# An antibody Fv against primosomal replication protein N

The target was primosomal replication protein N (PriB) from Betaproteobacteria, a protein that helps restart stalled DNA replication.

Target sequence: MTPDADAAAERTSGTGGSNRVRLAGRLIERDALRQTPAGIDVIAFRVLHESQAMEAGGQREVRAEVDAVAFEGQARLLAGCGLDTALAVEGFLCARSRRSKRLVLHVTKLEFSEGD

The binding site lay across several β-strands and their neighboring loops. It was rich in arginine, with acidic and small hydrophobic side chains mixed in.

Starting Fv, with heavy (VH) and light (VL) variable domains: VH: EVQLLESGGGLVQPGGSLRLSCAASGFTVDEYKMSWVRQAPGKGLEWVSSIYGFDGAIYYADSVKGRFTISRDNSKNTLYLQMNSLRAEDTAVYYCARLLFISDPRPGDQPVWGQGTTVTVSS VL: QAVLTQPASLSASPGASASLTCTLRSGINVGGYKIYWYQQKPGSPPQYLLRYLTDLSKQQGSGVPSRFSGSKDASANAGILLISGLQSEDEADYYCMINYGDDTVFGGGTKLTVL

Predicted structure:
């Protein structure tokens, strides 16, 4: 059924990027740092993104509030930063729970900008 | 419509056990932070226990650790509180509450409380 | 040494404003915490009013009149629930709440009397 596991691994290596979101914004909400049952630091937060984009031949304003979670070292960094901090996040979208229709961005890469 | 309906309260002797249930409708319990909060007669609100929807993390107030167990059955969309080794000071109205995952993003994702169920621990 | 402290009672006249305080224990900075507010009338469960973290991060509960608002007084290390244009039906117990570490913590509640 998987007649070529090594070749299949190479053939499918690129499909992991199909669920990748990168956006920049400001930290507008942040939970307290807590731990998962496995003892891993976790923090939930919200990023406000604002920009302009071309769509259907016209420029439009883009405003999005995106719910996100971060783990381990990234969670600890977010716990120490103030609201309104400029940041960029990258990660993958996942359902809030197995039965949820709502999405959360699971952050795998986090960058801060020094605010003015 | 979001609703929470508690049941299972009653009169029990010290050292006894009760199991409270909270049937939820209009949302899925495993998406939210679900909590039990109690209120003794004439007293304020006291948090008892929570279970997080995201990762299933469970937390207890010190006053109930080792005696109470929170759980949920996602297939029945129901939250439970198993109460063992009950004491007189556990006498209270017990509320089921959807207290939010703190990053509540949406107007429809506000805290919701049930009507409460009464537990009386008395000889 | 309670984590949250509320005055036990407060009285105000119809049409006036009431400012209900929720003071955090020394060593816990109010600026880092979302303050949730609930109203409870006798014989009824608590009802969500609003939550406040900052002016950019706040939520009015569904159906809660705009005369209810939240803020913070950093110098007093307190969350504030302001009720303006007091009406007789505002007479109730009011509780504040925060998530503090792994715990959920309620204040002791304030009984508001409208005279």
């Amino acid at each position: 059924m998987t007649p070529d596991a090594d070749a299949a691994a190479e053939r499918t290596s690129g499909t992991g990027g199909s669920n990748r979101v990168r956006l920049a914004g400001r930290l507008i909400e942040r939970d307290a740092l807590r731990q998962t049952p496995a003892g891993i630091d976790v923090i939930a937060f919200r990023v406000l993104h604002e920009s302009q984009a071309m769509e259907a031949g016209g420029q439009r304003e883009v405003r999005a509030e995106v719910d996100a979670v971060a783990f381990e070292g990234q969670a600890r960094l977010l716990a120490g930063c103030g609201l309104d901090t400029a940041l960029a996040v990258e990660g993958f979208l996942c359902a809030r729970s197995r039965r949820s229709k709502r999405l959360v961005l699971h952050v795998t890469k986090l960058e801060f900008s020094e605010g003015d | 419509e979001v609703q929470l309906l508690e049941s299972g309260g009653g009169l029990v002797q010290p050292g006894g056990s009760l199991r409270l249930s909270c049937a939820a409708s209009g949302f899925t319990v495993d998406e939210y932070k679900m909590s039990w909060v109690r209120q003794a007669p004439g007293k304020g609100l006291e948090w008892v226990s929570s279970i997080y929807g995201f990762d299933g993390a469970i937390y207890y107030a010190d006053s109930v650790k080792g005696r109470f167990t929170i759980s949920r059955d996602n297939s029945k969309n129901t939250l439970y509180l198993q109460m063992n080794s009950l004491r007189a000071e556990d006498t209270a109205v017990y509320y089921c509450a959807r207290l939010l995952f703190i990053s509540d993003p949406r107007p429809g994702d506000q805290p919701v409380w049930g009507q409460g169920t009464t537990v009386t621990v008395s000889s | 040494q309670a984590v949250l402290t509320q005055p036990a009672s407060l009285s105000a006249s119809p049409g006036a404003s009431a400012s209900l305080t929720c003071t955090l224990r020394s060593g816990i900075n109010v600026g880092g915490y979302k303050i949730y507010w609930y109203q409870q009338k006798p014989g009824s469960p608590p009802q969500y009013l609003l939550r406040y973290l900052t002016d950019l991060s706040k939520q009015q509960g569904s159906g809660v009149p705009s005369r209810f608002s939240g803020s913070k007084d950093a110098s007093a290390n307190a969350g504030i629930l302001l009720i303006s244009g007091l009406q007789s039906e505002d007479e109730a117990d009011y509780y504040c709440m925060i998530n503090y570490g792994d715990d959920t913590v309620f204040g002791g509640g304030t009984k508001l009397t409208v005279l």

Residues are numbered sequentially along each chain, not by an antibody numbering scheme. All structures and changes in binding came from computational prediction, with nothing measured in the lab. Each variant was built from and compared with the best design at that point, called the template.

## VH CDR-H1, VH CDR-H2 and VL CDR-L2

The first variant, VH E31M/VL T54E, scored below the starting template. VH Glu31 had sat against a basic loop of the target, forming salt bridges with Arg96 and Arg102 and a hydrogen bond with Ser100. VL Thr54 had only grazed target Leu83. The variant could not be placed reliably on the target, so its contacts were unknown. Methionine cannot form salt bridges, which made the VH mutation a plausible cause, but the two effects were not separated.

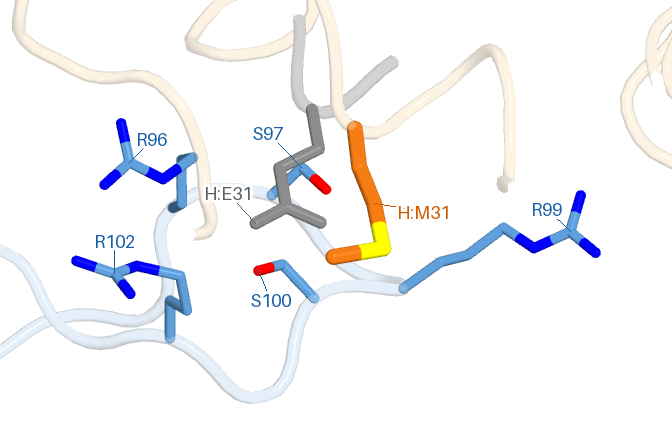
VH E31M beside target Arg96, Ser97, Arg99, Ser100 and Arg102, with the old side chain in gray, the new one in orange and target residues in blue. These views use one predicted model apiece and draw its polar contacts as dashes; the description keeps to bonds found in a majority of the models.

With VH T28Q/Y52E, predicted binding was about unchanged. VH Thr28 had rested against target Arg99, and glutamine kept that contact while adding a hydrogen bond. VH Tyr52 had lain against target Arg34, and glutamate stayed there and formed a salt bridge. Both new side chains suited arginine chemically, but exposed polar pairs may gain little over their interactions with water. The two effects could also have canceled. Neither mutation was kept.

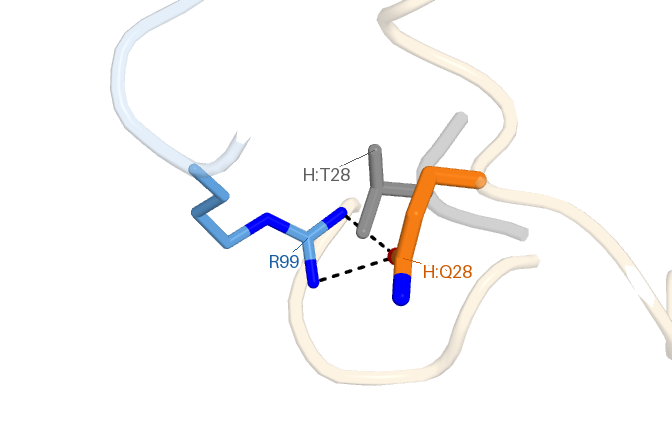
VH T28Q next to target Arg99.

VL S57A was predicted to be harmful. In the template, this CDR-L2 serine had touched target Glu29 and hydrogen-bonded to it. No dependable complex was obtained with alanine. Since alanine is serine without its hydroxyl, the missing hydrogen bond was the simplest explanation, and serine stayed.

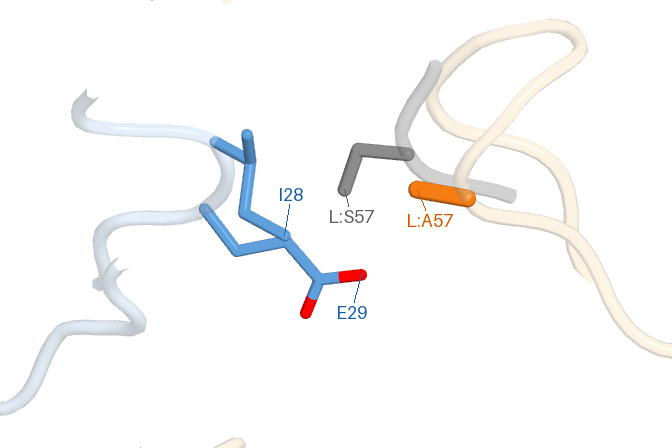
VL S57A with target Ile28 and Glu29.

Predicted affinity was lower with VH Y59E. The CDR-H2 tyrosine had made a hydrogen bond to the backbone of target Gln35. Glutamate is shorter and, when charged, cannot donate a hydrogen bond, so it probably could not take over that role, even with target Arg34 nearby as a possible partner. The variant's binding geometry was too uncertain to check this, and it was set aside.

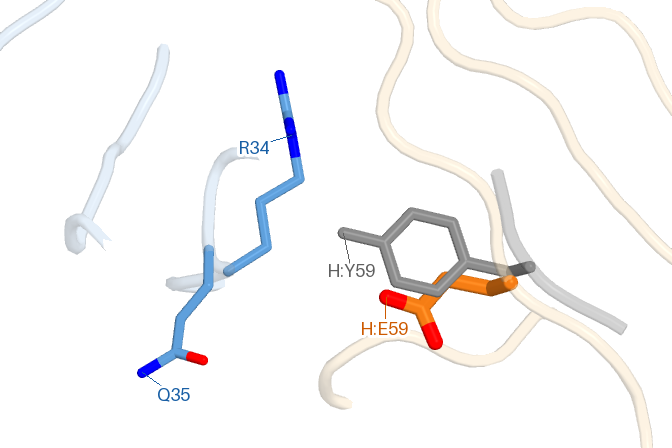
VH Y59E near target Arg34 and Gln35.

VH E31Q gave weaker predicted binding than the template. Glutamine has nearly the shape of glutamate and can still form hydrogen bonds, but it lacks the charge that had paired with target Arg96 and Arg102. Although no trustworthy structure emerged, so conservative a change suggested that the negative charge itself mattered in this template.

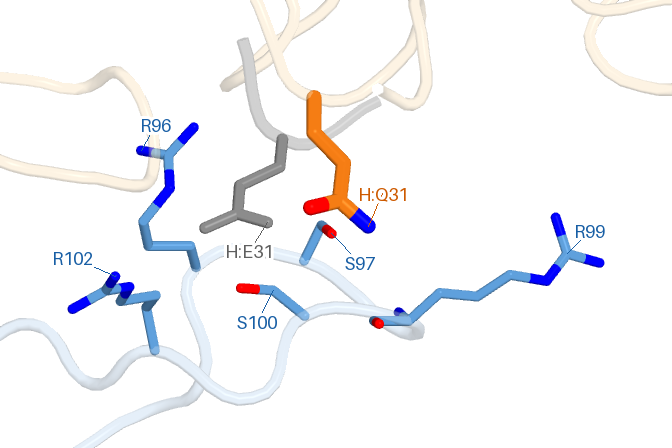
VH E31Q among target Arg96, Ser97, Arg99, Ser100 and Arg102.

## The Arg34 strand and basic loop of the target

The pair VH D55T/F101Y was computed to be unfavorable. VH Asp55 had formed a salt bridge with target Arg34 and leaned on Thr36 and Pro37, while VH Phe101 in CDR-H3 had covered target Ala44. Threonine removed a charge, and tyrosine added a hydroxyl to the ring. Losing the salt bridge could have accounted for the result, but the complex was not modeled with confidence and this variant alone could not assign the blame. The pair was not adopted.

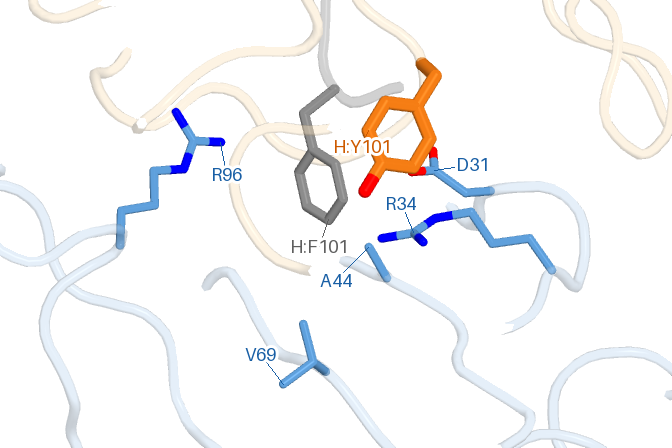
VH F101Y, with the variant laid onto the template's pose, near target Asp31, Arg34, Ala44, Val69 and Arg96.

VH E31L scored below the template. Leucine could offer neither the salt bridges to target Arg96 and Arg102 nor the hydrogen bond to Ser100, and its placement remained unresolved. Together with the methionine and glutamine variants, this pointed to a preference for an acid opposite the basic loop. The starting design remained the template.

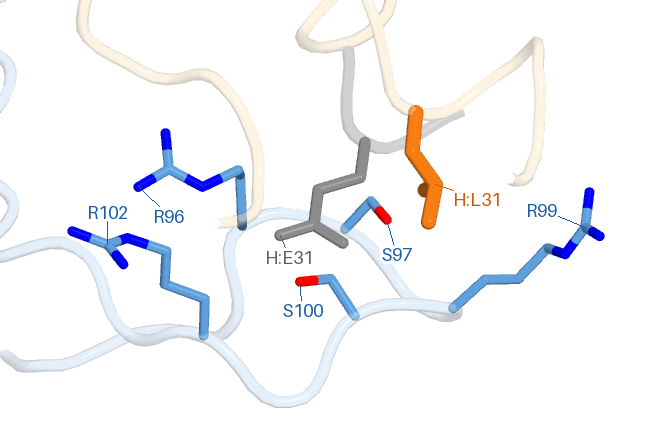
VH E31L facing target Arg96, Ser97, Arg99, Ser100 and Arg102.

## VH CDR-H3 and the strand face

Predicted binding was far stronger with VH S103L/P105R. VH Ser103 had made only glancing contacts. Leucine settled onto a hydrophobic patch formed by target Ala44, Val69 and Val104, and the position gained backbone hydrogen bonds with target Arg96 and Arg102. VH Pro105 had rested on target Arg96, whereas arginine formed a salt bridge with target Glu29 and a backbone hydrogen bond with Arg102, despite coming close to the like-charged Arg46.

The surrounding contacts shifted too. VH Phe54 now met target Arg96, VH Glu31 made a backbone hydrogen bond with the same arginine, and VH Phe101 reached target Asp31. VH Thr28 left target Arg99, and VH Glu31 left target Ser100. Burying leucine and freeing the loop from proline's constraint could both have contributed, but neither was tested alone. This variant became the template.

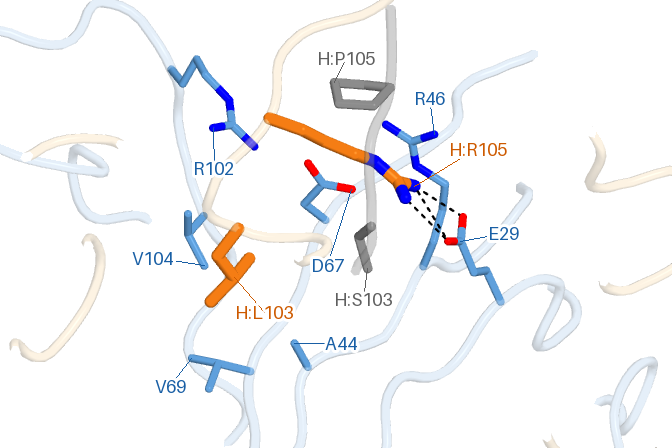
VH S103L/P105R, with the earlier binder laid onto the new pose, among target Glu29, Ala44, Arg46, Asp67, Val69, Arg102 and Val104.

VH D104P scored far below the new template. VH Asp104, between the two residues just introduced, had formed a salt bridge with target Arg96. Proline removed that charge, and it also restricts the backbone and has no amide hydrogen, so it may have disturbed the hydrogen bonds on either side. With no reliable model of the complex, these causes could not be told apart. Aspartate was retained.

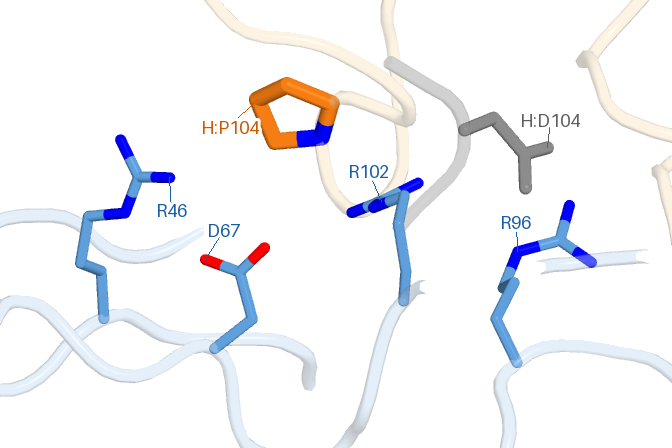
VH D104P, with the variant laid onto the template's pose, beside target Arg46, Asp67, Arg96 and Arg102.

VH F101Y on its own gave much higher predicted affinity and was carried forward. The ring stayed against target Asp31 and Ala44, and the tyrosine added a hydrogen bond to target Arg34. Elsewhere, VH Glu31 picked up salt bridges with target Arg96 and Arg99. Tyrosine seemed to suit this border between nonpolar and charged surface. The earlier result for VH D55T/F101Y may therefore have reflected either D55T or the different CDR-H3 of that template.

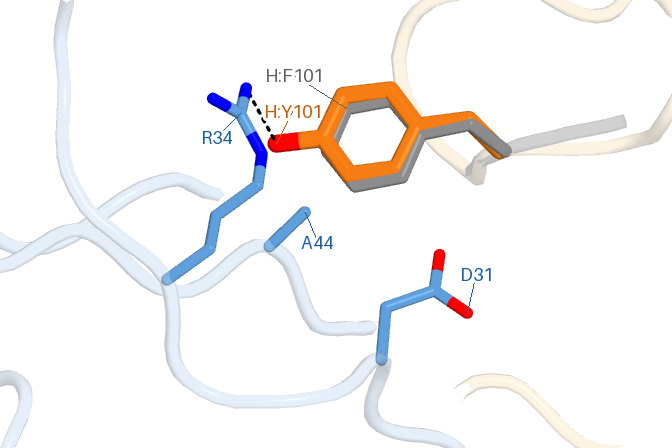
VH F101Y with target Asp31, Arg34 and Ala44.

The combination VH Y101A/VL K34R was predicted to be harmful. VH Ala101 scarcely reached target Asp31 and lost the tyrosine's contacts with target Ala44 and Arg34. In CDR-L1, VL Lys34 had bridged both target Glu29 and Asp31, but arginine paired only with Glu29. VH Ile102 also drew away from target Arg46 and Asp67, and VH Glu31 lost its salt bridge with target Arg99, although VH Tyr59 gained a hydrogen bond to target Arg34. Both mutated positions gave up contacts, so either could have been responsible, and neither change was kept.

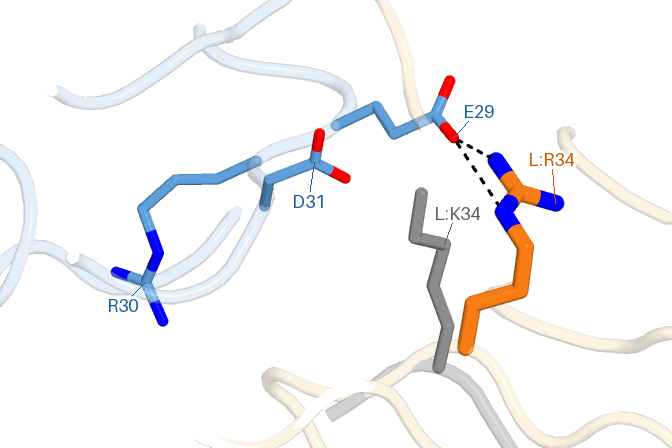
VL K34R beside target Glu29, Arg30 and Asp31.

Predicted binding was far weaker for VH D30R/I102P. VH Asp30 had formed a salt bridge with target Arg99, and arginine put a like charge there instead. VH Ile102 had stretched across target Glu29, Arg30, Asp31, Ala44, Phe45, Arg46 and Asp67, with a backbone hydrogen bond to Asp31. Proline touched only Asp31 and Ala44 and lost that bond. The salt bridges from VH Glu31 to target Arg99 and from VL Lys34 to target Asp31 also disappeared. Charge repulsion and a poorly seated CDR-H3 were both plausible causes, and the template stood.

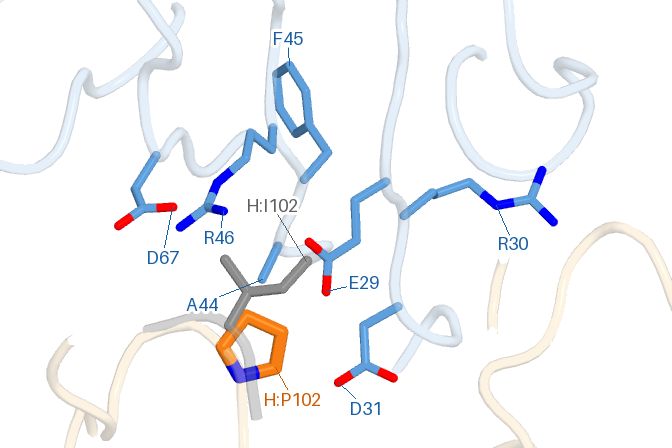
VH I102P against target Glu29, Arg30, Asp31, Ala44, Phe45, Arg46 and Asp67.

## VH CDR-H2 and VL CDR-L3

VH Y52D was computed to be strongly unfavorable and was dropped. Aspartate replaced the tyrosine's packing against target Arg34 with a salt bridge. New hydrogen bonds linked the VH Gly53 backbone to target Arg96 and VH Tyr59 to target Arg34, but VH Glu31 lost its salt bridges with target Arg96 and Arg99 and its hydrogen bond with Ser97. Glutamate had been tolerated at VH position 52 while preserving the packing, so aspartate's shorter reach seemed a likelier problem than its charge. That comparison was loose, since glutamate had been tested alongside VH T28Q on an earlier template.

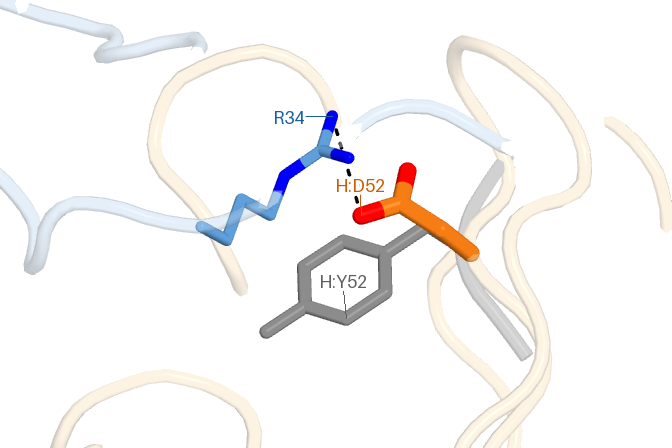
VH Y52D next to target Arg34.

VL N99D scored above the template and replaced it. The CDR-L3 asparagine had only brushed target Ala32, and the aspartate lay near target Asp31, a pairing that would normally repel. VH Tyr59 gained a hydrogen bond to target Arg34. Meanwhile VH Glu31 lost its salt bridge with target Arg96 and its hydrogen bond with Ser97, and VH Phe54 moved off target Val69. These contacts did not explain the improvement.

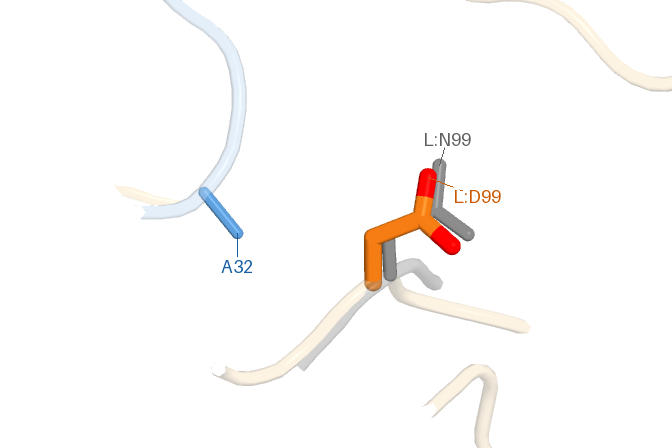
VL N99D near target Ala32.

## The interface as a whole

The best design carried VH F101Y/S103L/P105R and VL N99D. Its predicted binding was far stronger than that of the starting Fv, and its interface was modeled with confidence.

Final Fv sequence: VH: EVQLLESGGGLVQPGGSLRLSCAASGFTVDEYKMSWVRQAPGKGLEWVSSIYGFDGAIYYADSVKGRFTISRDNSKNTLYLQMNSLRAEDTAVYYCARLLYILDRRPGDQPVWGQGTTVTVSS VL: QAVLTQPASLSASPGASASLTCTLRSGINVGGYKIYWYQQKPGSPPQYLLRYLTDLSKQQGSGVPSRFSGSKDASANAGILLISGLQSEDEADYYCMIDYGDDTVFGGGTKLTVL

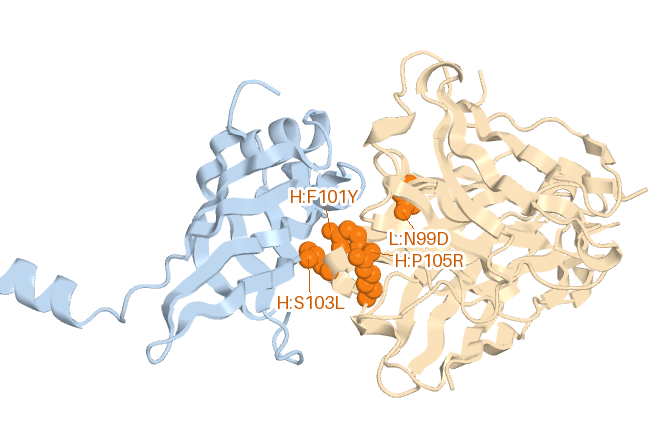
The whole final complex, with the target in pale blue, the Fv in pale orange and the side chains that differ from the start as orange spheres.

The predictions favored an interface centered on VH CDR-H3. There, Tyr101 supplied a ring with a hydrogen-bonding tip, while Ile102 and Leu103 laid branched hydrophobic side chains on the target's strands and formed backbone hydrogen bonds. VH Asp104 and Arg105 matched the charges of target Arg96 and Glu29, respectively, although Leu103 and Arg105 were supported only as a pair.

Around that loop, the predictions favored acids at VH positions 30 and 31 facing the target's basic loop, though the Glu31 salt bridges came and went and only its backbone hydrogen bond remained in the final model. Target Arg34 was well served by VH Tyr52, Asp55 and Tyr59, and target Glu29 and Asp31 by VL Lys34. Serine was preferred to alanine at VL position 57 in the starting template, and aspartate to asparagine at VL position 99 for no evident reason.

The changes to avoid, according to the predictions, were uncharged residues at VH position 31, aspartate at 52, glutamate at 59 and proline at 104. VH Arg30, Thr55, Ala101 and Pro102, and VL Arg34 and Glu54, were also suspect, but each was seen only in a double mutant. On this arginine-rich site, adding a salt bridge did not by itself raise predicted affinity, and the largest predicted gains came when new polar contacts were accompanied by preserved or added packing.